User: I'd like to understand the surface that a nanobody covers on its target, UPF0235 protein MBHS_01059 from Candidatus Venteria ishoeyi, and what makes a design better there. These are the two chains.
Target sequence: MLLQVQIQPRASRDEIVGEIATEQGPRLKIRITAPPIDGKANAHLRKLLAKIFGIAKTRIHIINGETSRNKRLRICAPKKLPEDIQKE
Starting nanobody sequence: QVQLQESGGGLVAAGGSLRLSCAASGNTNRIIIYGWYRQAPGKERELVASIFLAGMTDYADSVKGRFTISRDNAKNTVYLAMASLKPEDTAVYYCAARGLERASDDGGGLKVIYYWGQGTQVTVSS

A model of the two together, with the target as the first chain:
Amino acid sequence: MLLQVQIQPRASRDEIVGEIATEQGPRLKIRITAPPIDGKANAHLRKLLAKIFGIAKTRIHIINGETSRNKRLRICAPKKLPEDIQKE
Amino acid sequence: QVQLQESGGGLVAAGGSLRLSCAASGNTNRIIIYGWYRQAPGKERELVASIFLAGMTDYADSVKGRFTISRDNAKNTVYLAMASLKPEDTAVYYCAARGLERASDDGGGLKVIYYWGQGTQVTVSS
């Protein structure tokens, strides 16, 4: 699955804001607390999305926009529920 | 809290169609992902389709091109349109939702809360 996002780093808290319209089409706007330096924003984004999708971070790849606030990600969803989700 | 109620299951001949509905009620404003899962006898529950905030969708390979997930935000309802049904599609189908909550009252990190419906049986006869 391809996901387009726009990140806002240095936010006071992590937040999924919602869809925004852009010239490149809709993007999911996401606020993150991490600074926009040394890959910290990318690592934080991957960790946050991994939690939201219930998958390992290794299934989330930034395929475009590594150094940009506008990013495209590939998300490789598992075929089965994660074991911790199934307990609920 | 969120409650999910499935409907639309039943018995259908191979090649036929069904449309499942999932009505969400309660505090649905924080839901970011709806999904349909299925569990066949003796098998683990598996993802069938999901729909995200902003309308992005994902499908299991086994149903791609035959099943369509959609939602009506005004009615807080998610649908699974199933076409070209096969006996292998026989399962209990569950609606699921993932919501976000703060982990603590002081504005800590986000916690994902999972909600499940009770399930609806789909049986495809050969």
């Amino acid at each position: 699955m391809l996901l387009q996002v726009q990140i806002q780093p240095r936010a006071s808290r992590d937040e999924i804001v919602g869809e925004i319209a852009t010239e490149q089409g809709p993007r999911l706007k996401i606020r993150i607390t991490a600074p926009p330096i040394d890959g910290k924003a990318n690592a934080h984004l991957r960790k946050l999305l991994a939690k939201i999708f219930g998958i390992a971070k290794t299934r989330i790849h930034i395929i475009n926009g590594e150094t940009s606030r506008n990013k495209r990600l590939r998300i490789c969803a598992p075929k089965k529920l994660p074991e911790d989700i199934q307990k609920e | 809290q969120v409650q999910l109620q499935e409907s639309g299951g039943g018995l259908v001949a191979a090649g036929g169609s069904l449309r499942l509905s999932c009505a969400a009620s309660g505090n649905t404003n924080r839901i970011i992902i709806y999904g349909w899962y299925r569990q066949a006898p003796g098998k683990e529950r598996e993802l069938v389709a999901s729909i995200f905030l902003a309308g992005m969708t994902d499908y299991a390979d086994s149903v791609k091109g035959r099943f369509t997930i959609s939602r009506d935000n005004a009615k807080n309802t998610v649908y699974l349109a199933m076409a070209s049904l096969k006996p292998e599609d026989t399962a209990v189908y569950y609606c699921a939702a993932r919501g976000l909550e703060r982990a603590s009252d002081d504005g800590g990190g986000l916690k994902v809360i999972y909600y499940w419906g009770q399930g609806t049986q789909v049986t495809v006869s050969s």
What does the binder sit on?

Model: It covers a mostly greasy surface with charged edges. The target's M1, L3, L28, I52 and F53 form the greasy part, and the binder's CDR1 and CDR2 lie there through I32, I33, F52, L53 and M56. CDR3 reaches the target's I16, I52, R13, D14 and K51 with L100, R102, L110 and V112, while R98 hydrogen-bonds to the backbone of I52 and F53. Framework residues Y37, R45 and W116 rest on the target's L81, and E44 pairs with K80. Both chains are numbered straight along the sequence, not by an antibody scheme. All structures and binding outcomes here are computed, none measured, so whether any design really binds is unknown.

User: Take I33L in CDR1, A54L in CDR2 and G108P in CDR3, made together. What happens?

Model: The trio is expected to help, and all three changes carry forward. L33 keeps the contact I33 had with the target's F53. A54 touched only E19, whereas L54 also reaches R27 and L28. G108 had no steady partner, while P108 packs against R13 and shares a backbone hydrogen bond with D14. The larger side chains at 54 and 108 probably cover more of the target, but the variant can't say which change matters most.

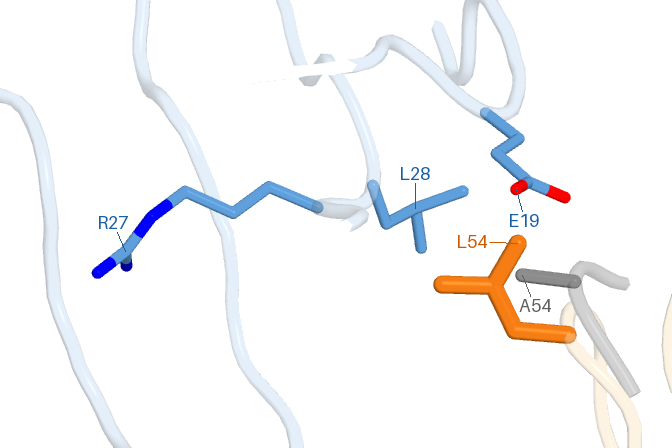
A54L, with the old side chain in gray, the new one in orange and the target's E19, R27 and L28 in blue. Throughout, dashed lines are the polar contacts of just the one model drawn; some don't hold up in repeat predictions, and the text doesn't count them.

User: Next is M56V, also in CDR2, on that working design.

Model: Predicted affinity increases, so V56 stays. The gain comes despite a smaller footprint: M56 touched the target's M1 and L3, and V56 keeps only M1. Nearby, the binder's D58 regains a contact with M1. That is a modest rearrangement, and the contacts don't really explain the improvement.

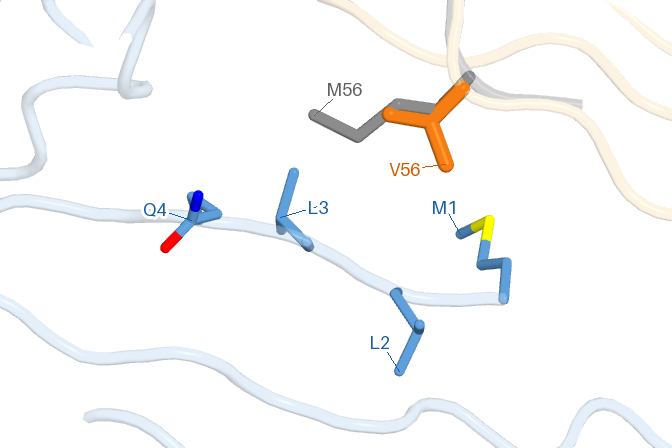
M56V, shown with the target's M1, L2, L3 and Q4.

User: Now F52Y in CDR2, with L100E and L110I in CDR3?

Model: Predicted affinity drops sharply, and the working design is unchanged. In it, F52 lies against the target's L3, L28 and F53, L100 against I16 and I52, and L110 packs on D14 while its backbone bonds to K51. For the variant, the model finds no placement it trusts, so there are no new contacts to read. A charged glutamate facing two isoleucines is a likely problem, though the three changes can't be separated.

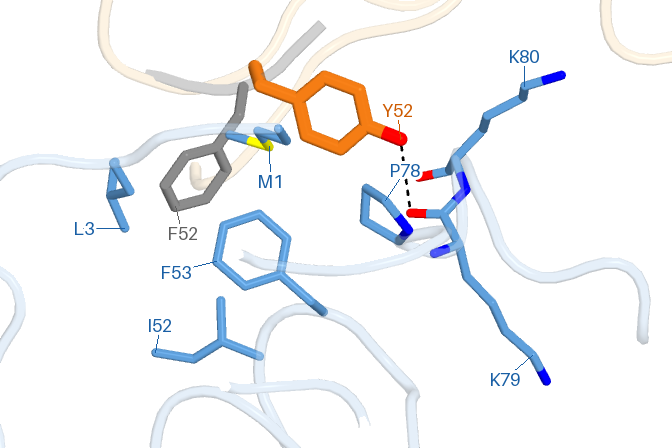
F52Y, shown with the target's M1, L3, I52, F53, P78, K79 and K80.

User: What about F52L and D58E in CDR2, together with L110F in CDR3?

Model: This variant is also expected to hurt badly, and none of it is kept. F52 and L110 have the contacts just described, and D58 packs against the target's M1. Again the model offers no reliable pose. Leucine is greasy but lacks phenylalanine's flat ring, which may leave L3, L28 and F53 less well covered; the other two changes could equally be to blame.

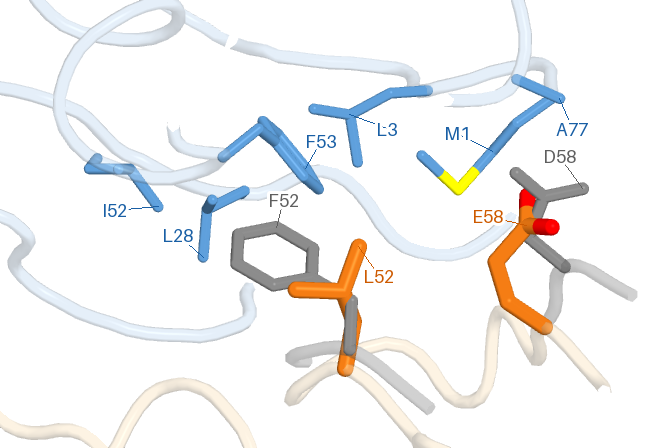
F52L and D58E, shown with the target's M1, L3, L28, I52, F53 and A77.

User: And D58E with two CDR3 changes, R98S and R102T?

Model: A large predicted loss, so the working design stands. R98's side chain hydrogen-bonds to the backbone of the target's I52 and F53 and packs on F53. R102 packs on R13, despite the like charges, and bonds to the backbone of D14. Serine and threonine are much shorter than arginine and probably can't span the same distances. With no dependable pose and three changes at once, that remains a guess.

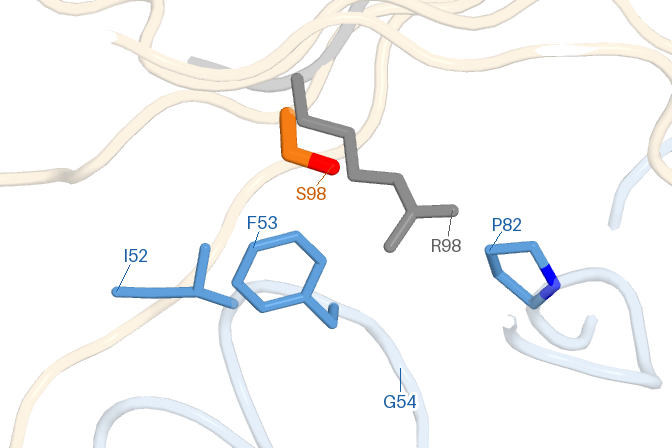
R98S, shown with the target's I52, F53, G54 and P82.

User: R102H on its own, then. Histidine carries less positive charge near the target's R13.

Model: Predicted affinity decreases, plainly but not drastically, and R102 remains. H102 still packs on R13 and still bonds to the backbone of D14, and the binder's L110 even picks up L48. The contacts therefore don't account for the loss. The lesson is narrower: easing a like-charge encounter isn't automatically a gain.

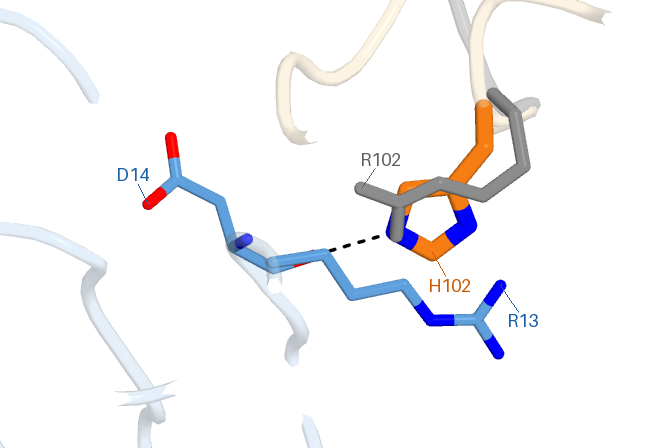
R102H, shown with the target's R13 and D14.

User: Consider L33P in CDR1, V56Y in CDR2 and L110T in CDR3.

Model: The combination is expected to hurt severely, and it is dropped. L33 had covered the target's F53, V56 had touched M1, and L110 had held D14 and K51. No trustworthy pose replaces those contacts. Proline restricts the backbone, which could disturb CDR1, but this variant doesn't isolate that effect.

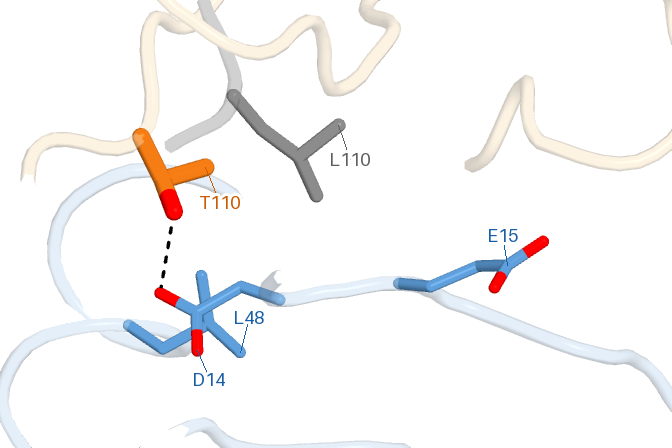
L110T, shown with the target's D14, E15 and L48.

User: What does F52W do alone? It swaps one aromatic side chain for a larger one.

Model: It lowers predicted affinity by a wide margin, so F52 stays. W52 still meets the target's F53 but loses L3 and L28. The disturbance spreads: the binder's L33 and R98 both lose their packing on F53, and L47 loses a backbone hydrogen bond with K79. The simplest inference is that tryptophan is too big for this spot.

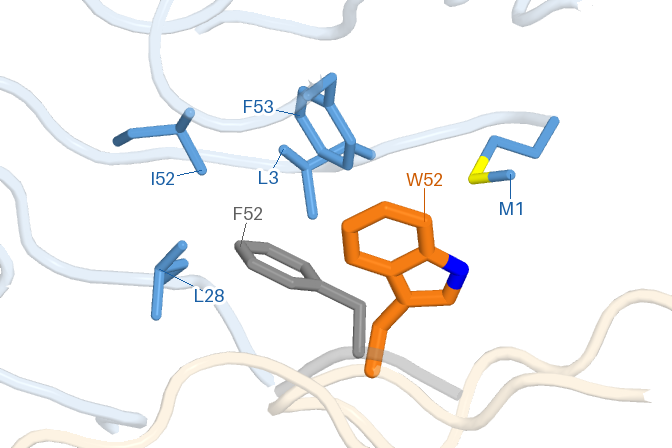
F52W, shown with the target's M1, L3, L28, I52 and F53.

User: Let's move to the end of CDR3, with Y114T.

Model: This one is expected to help, and T114 joins the working design. Y114 only grazed the target's K51, G54 and P82, while T114 settles against I85. R98 shifts too. It gives up its contacts with F53, bonds to the backbone of K51 as well as I52, and forms a salt bridge with D84. The smaller threonine may leave room for that pairing of opposite charges.

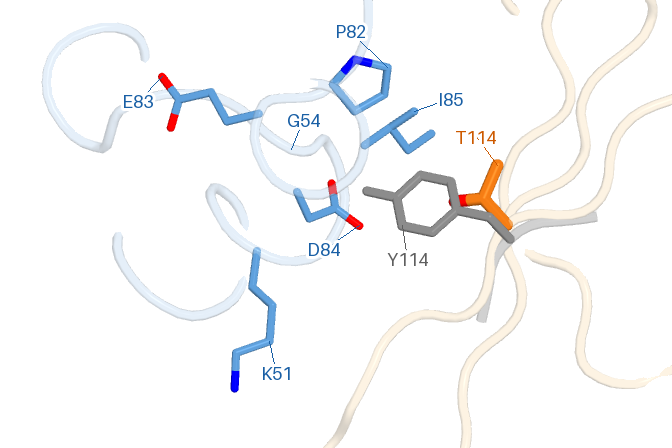
Y114T, shown with the target's K51, G54, P82, E83, D84 and I85.

User: Then T114Q, at the same position?

Model: Predicted affinity falls steeply, and T114 is retained. Its contact with the target's I85 has no reliable counterpart, because the model doesn't settle on a pose. Glutamine is longer than threonine and carries a polar amide, which probably suits the space beside an isoleucine poorly.

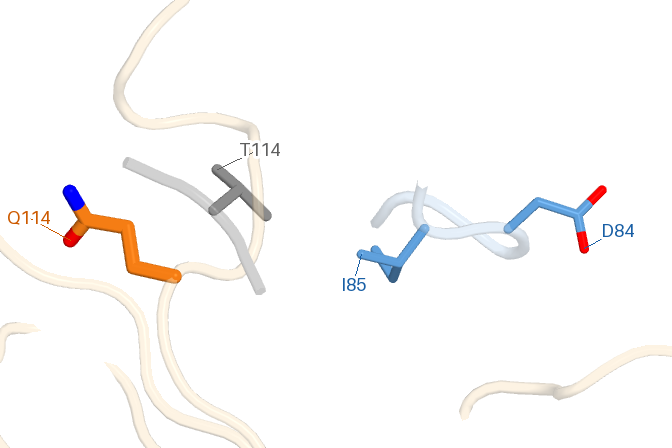
T114Q, shown with the target's D84 and I85.

User: How about three CDR2 changes, L54I, V56I and D58E?

Model: The set is expected to hurt a great deal, and the working design keeps L54, V56 and D58. The interface looks largely intact, though. I54 holds the target's E19 and L28 but loses R27, I56 adds L3 to M1, and E58 swaps packing on M1 for a hydrogen bond to its backbone. Those contacts don't explain so large a drop, nor show which change causes it.

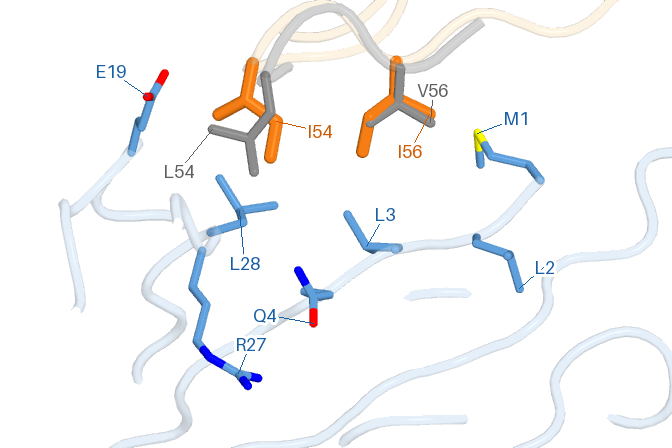
L54I and V56I, shown with the target's M1, L2, L3, Q4, E19, R27 and L28.

User: And L53M, also in CDR2?

Model: Predicted affinity stays about level, so L53 is left in place. Both side chains pack on the target's L28. Leucine and methionine are similar in size and both greasy, which fits the flat result.

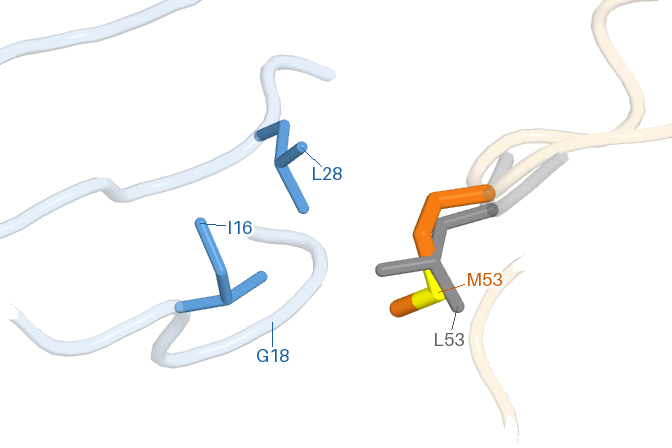
L53M, shown with the target's I16, G18 and L28.

User: L110T appeared earlier in a group. What does it do by itself?

Model: By itself it still brings a large predicted loss, and L110 stays. T110 packs on the target's D14, but the backbone bond to K51 is gone. R102 also loses its bond to D14's backbone, and P108 loses both R13 and D14. New contacts from I32 to I16 and from V112 to I52 don't compensate. Threonine is smaller and more polar than leucine, so it may hold this part of CDR3 less firmly.

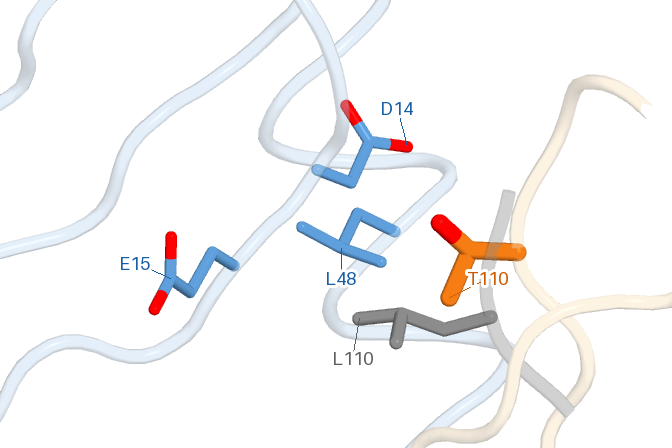
L110T as a single change, shown with the target's D14, E15 and L48.

User: What if CDR1 loses a side chain, with L33G?

Model: That is expected to hurt badly, and L33 remains. G33 has no steady contact where L33 covered the target's F53. Elsewhere, Y37 loses P82, R45 loses L81 and D58 loses M1. Without a side chain, glycine leaves a greasy surface uncovered and is probably also more flexible.

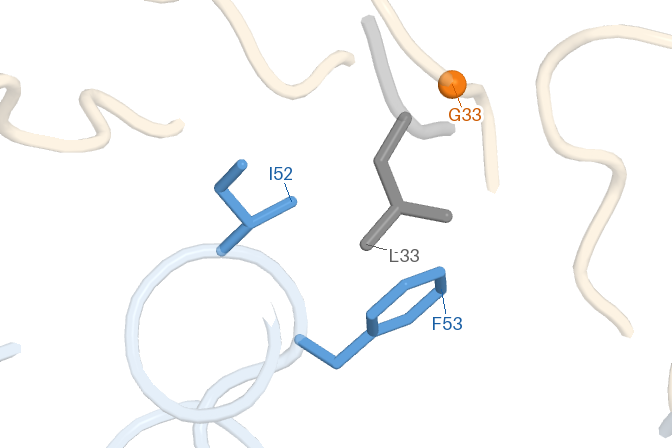
L33G, shown with the target's I52 and F53.

User: Back to position 52, with F52R.

Model: The predicted loss is again large, and F52 is kept. It packs on the target's L3, L28, I52 and F53, all greasy, and the model has no dependable pose for arginine there. Burying a positive charge among such neighbors is costly, which is the likely reason.

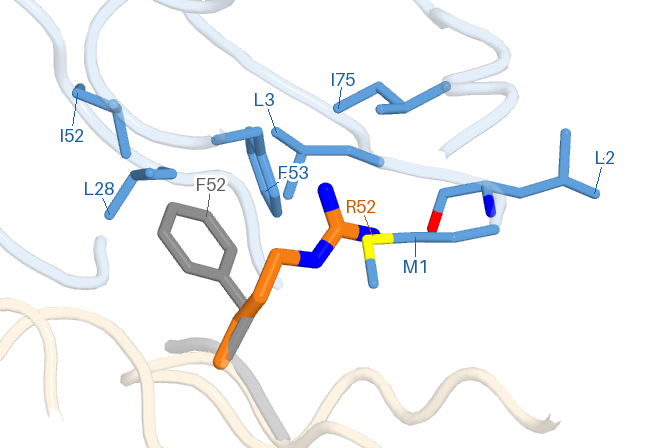
F52R, laid onto the earlier design's pose, with the target's M1, L2, L3, L28, I52, F53 and I75.

User: Now I32V in CDR1, a trim of one carbon.

Model: Predicted affinity increases, and V32 enters the working design. I32 packed on the target's I52, and V32 merely brushes it. Less contact with a better prediction is something the listed contacts can't explain; perhaps the slightly smaller side chain relieves crowding.

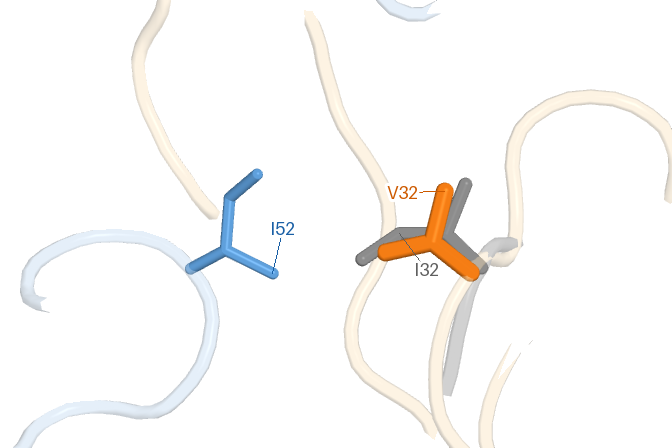
I32V, shown with the target's I52.

User: And V32F, in the other direction on size?

Model: It is expected to hurt severely, so V32 stays. The model loses its confident pose, leaving no new contacts to compare with V32's light touch on the target's I52. Phenylalanine is much bulkier, and there may simply be no room for it.

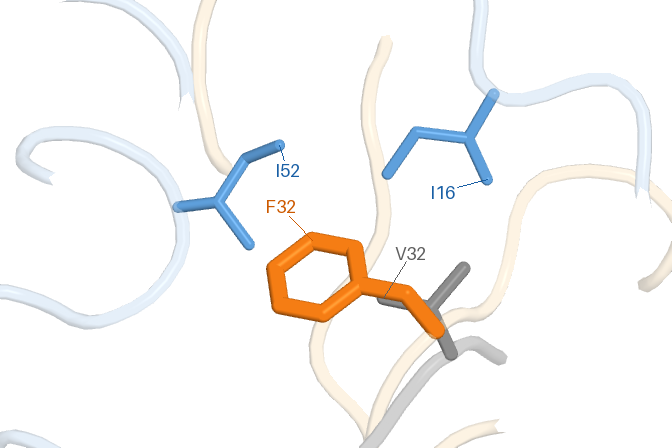
V32F, shown with the target's I16 and I52.

User: Finally, R98T, L100T and P108R, all in CDR3?

Model: Predicted affinity decreases, though less drastically than in many variants above, and none of the three is adopted. T98 loses R98's salt bridge with the target's D84 and its bonds to the backbone of K51 and I52. T100 keeps I52 but not I16. R108 holds the backbone bond with D14 and gains T33 and the backbone of S12, yet leaves R13. Losing the charge pair with D84 is a plausible cost, but the changes came together.

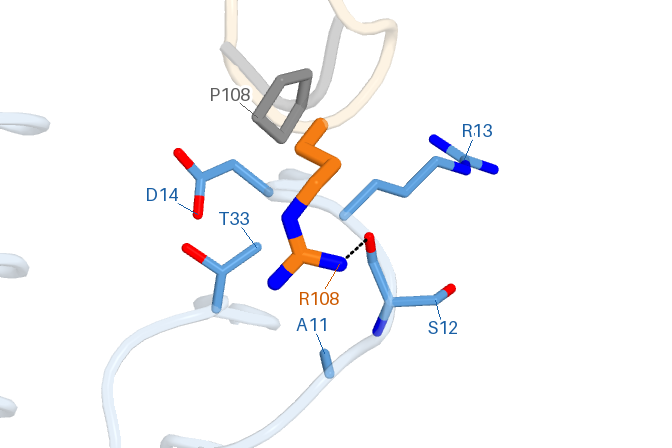
P108R, shown with the target's A11, S12, R13, D14 and T33.

User: So which design comes out best, and what does this target want from a binder?

Model: The best is the working design with I32V, I33L, A54L, M56V, G108P and Y114T, and its predicted affinity is far above the starting design's.
Best design sequence: QVQLQESGGGLVAAGGSLRLSCAASGNTNRIVLYGWYRQAPGKERELVASIFLLGVTDYADSVKGRFTISRDNAKNTVYLAMASLKPEDTAVYYCAARGLERASDDGPGLKVITYWGQGTQVTVSS

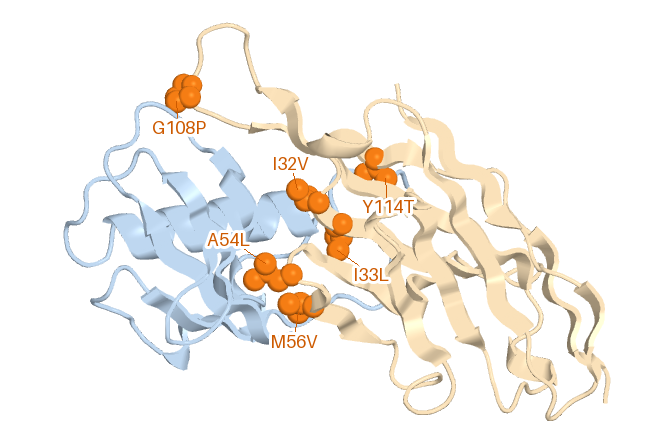
The whole complex, with the target in pale blue, the binder in pale orange and the side chains that differ from the start as orange spheres.

The predictions favor a greasy core with exact sizes. Position 52 faces the target's L3, L28 and F53 and wants phenylalanine: tryptophan and arginine each fail alone, and tyrosine and leucine fail in groups. Position 33 needs a greasy side chain over F53, with glycine clearly poor. Leucine at 110 supports the contacts around D14 and K51, and threonine there is costly.

Some places favor less bulk. Valine beats isoleucine at 32, while phenylalanine does badly. Valine also beats methionine at 56, and threonine at 114 beats both tyrosine and glutamine. At 53, leucine and methionine serve equally well.

Charge belongs at the edges. Arginine at 98 can pair with D84 and reach the backbone nearby, and arginine at 102 is favored over histidine beside R13 and D14. The case for R98 rests on grouped changes, as does the case for leucine at 54 and 100, proline at 108 and aspartate at 58. What to avoid is charge in the greasy center, extra bulk at 32 or 52, and the assumption that more contacts always mean stronger predicted binding.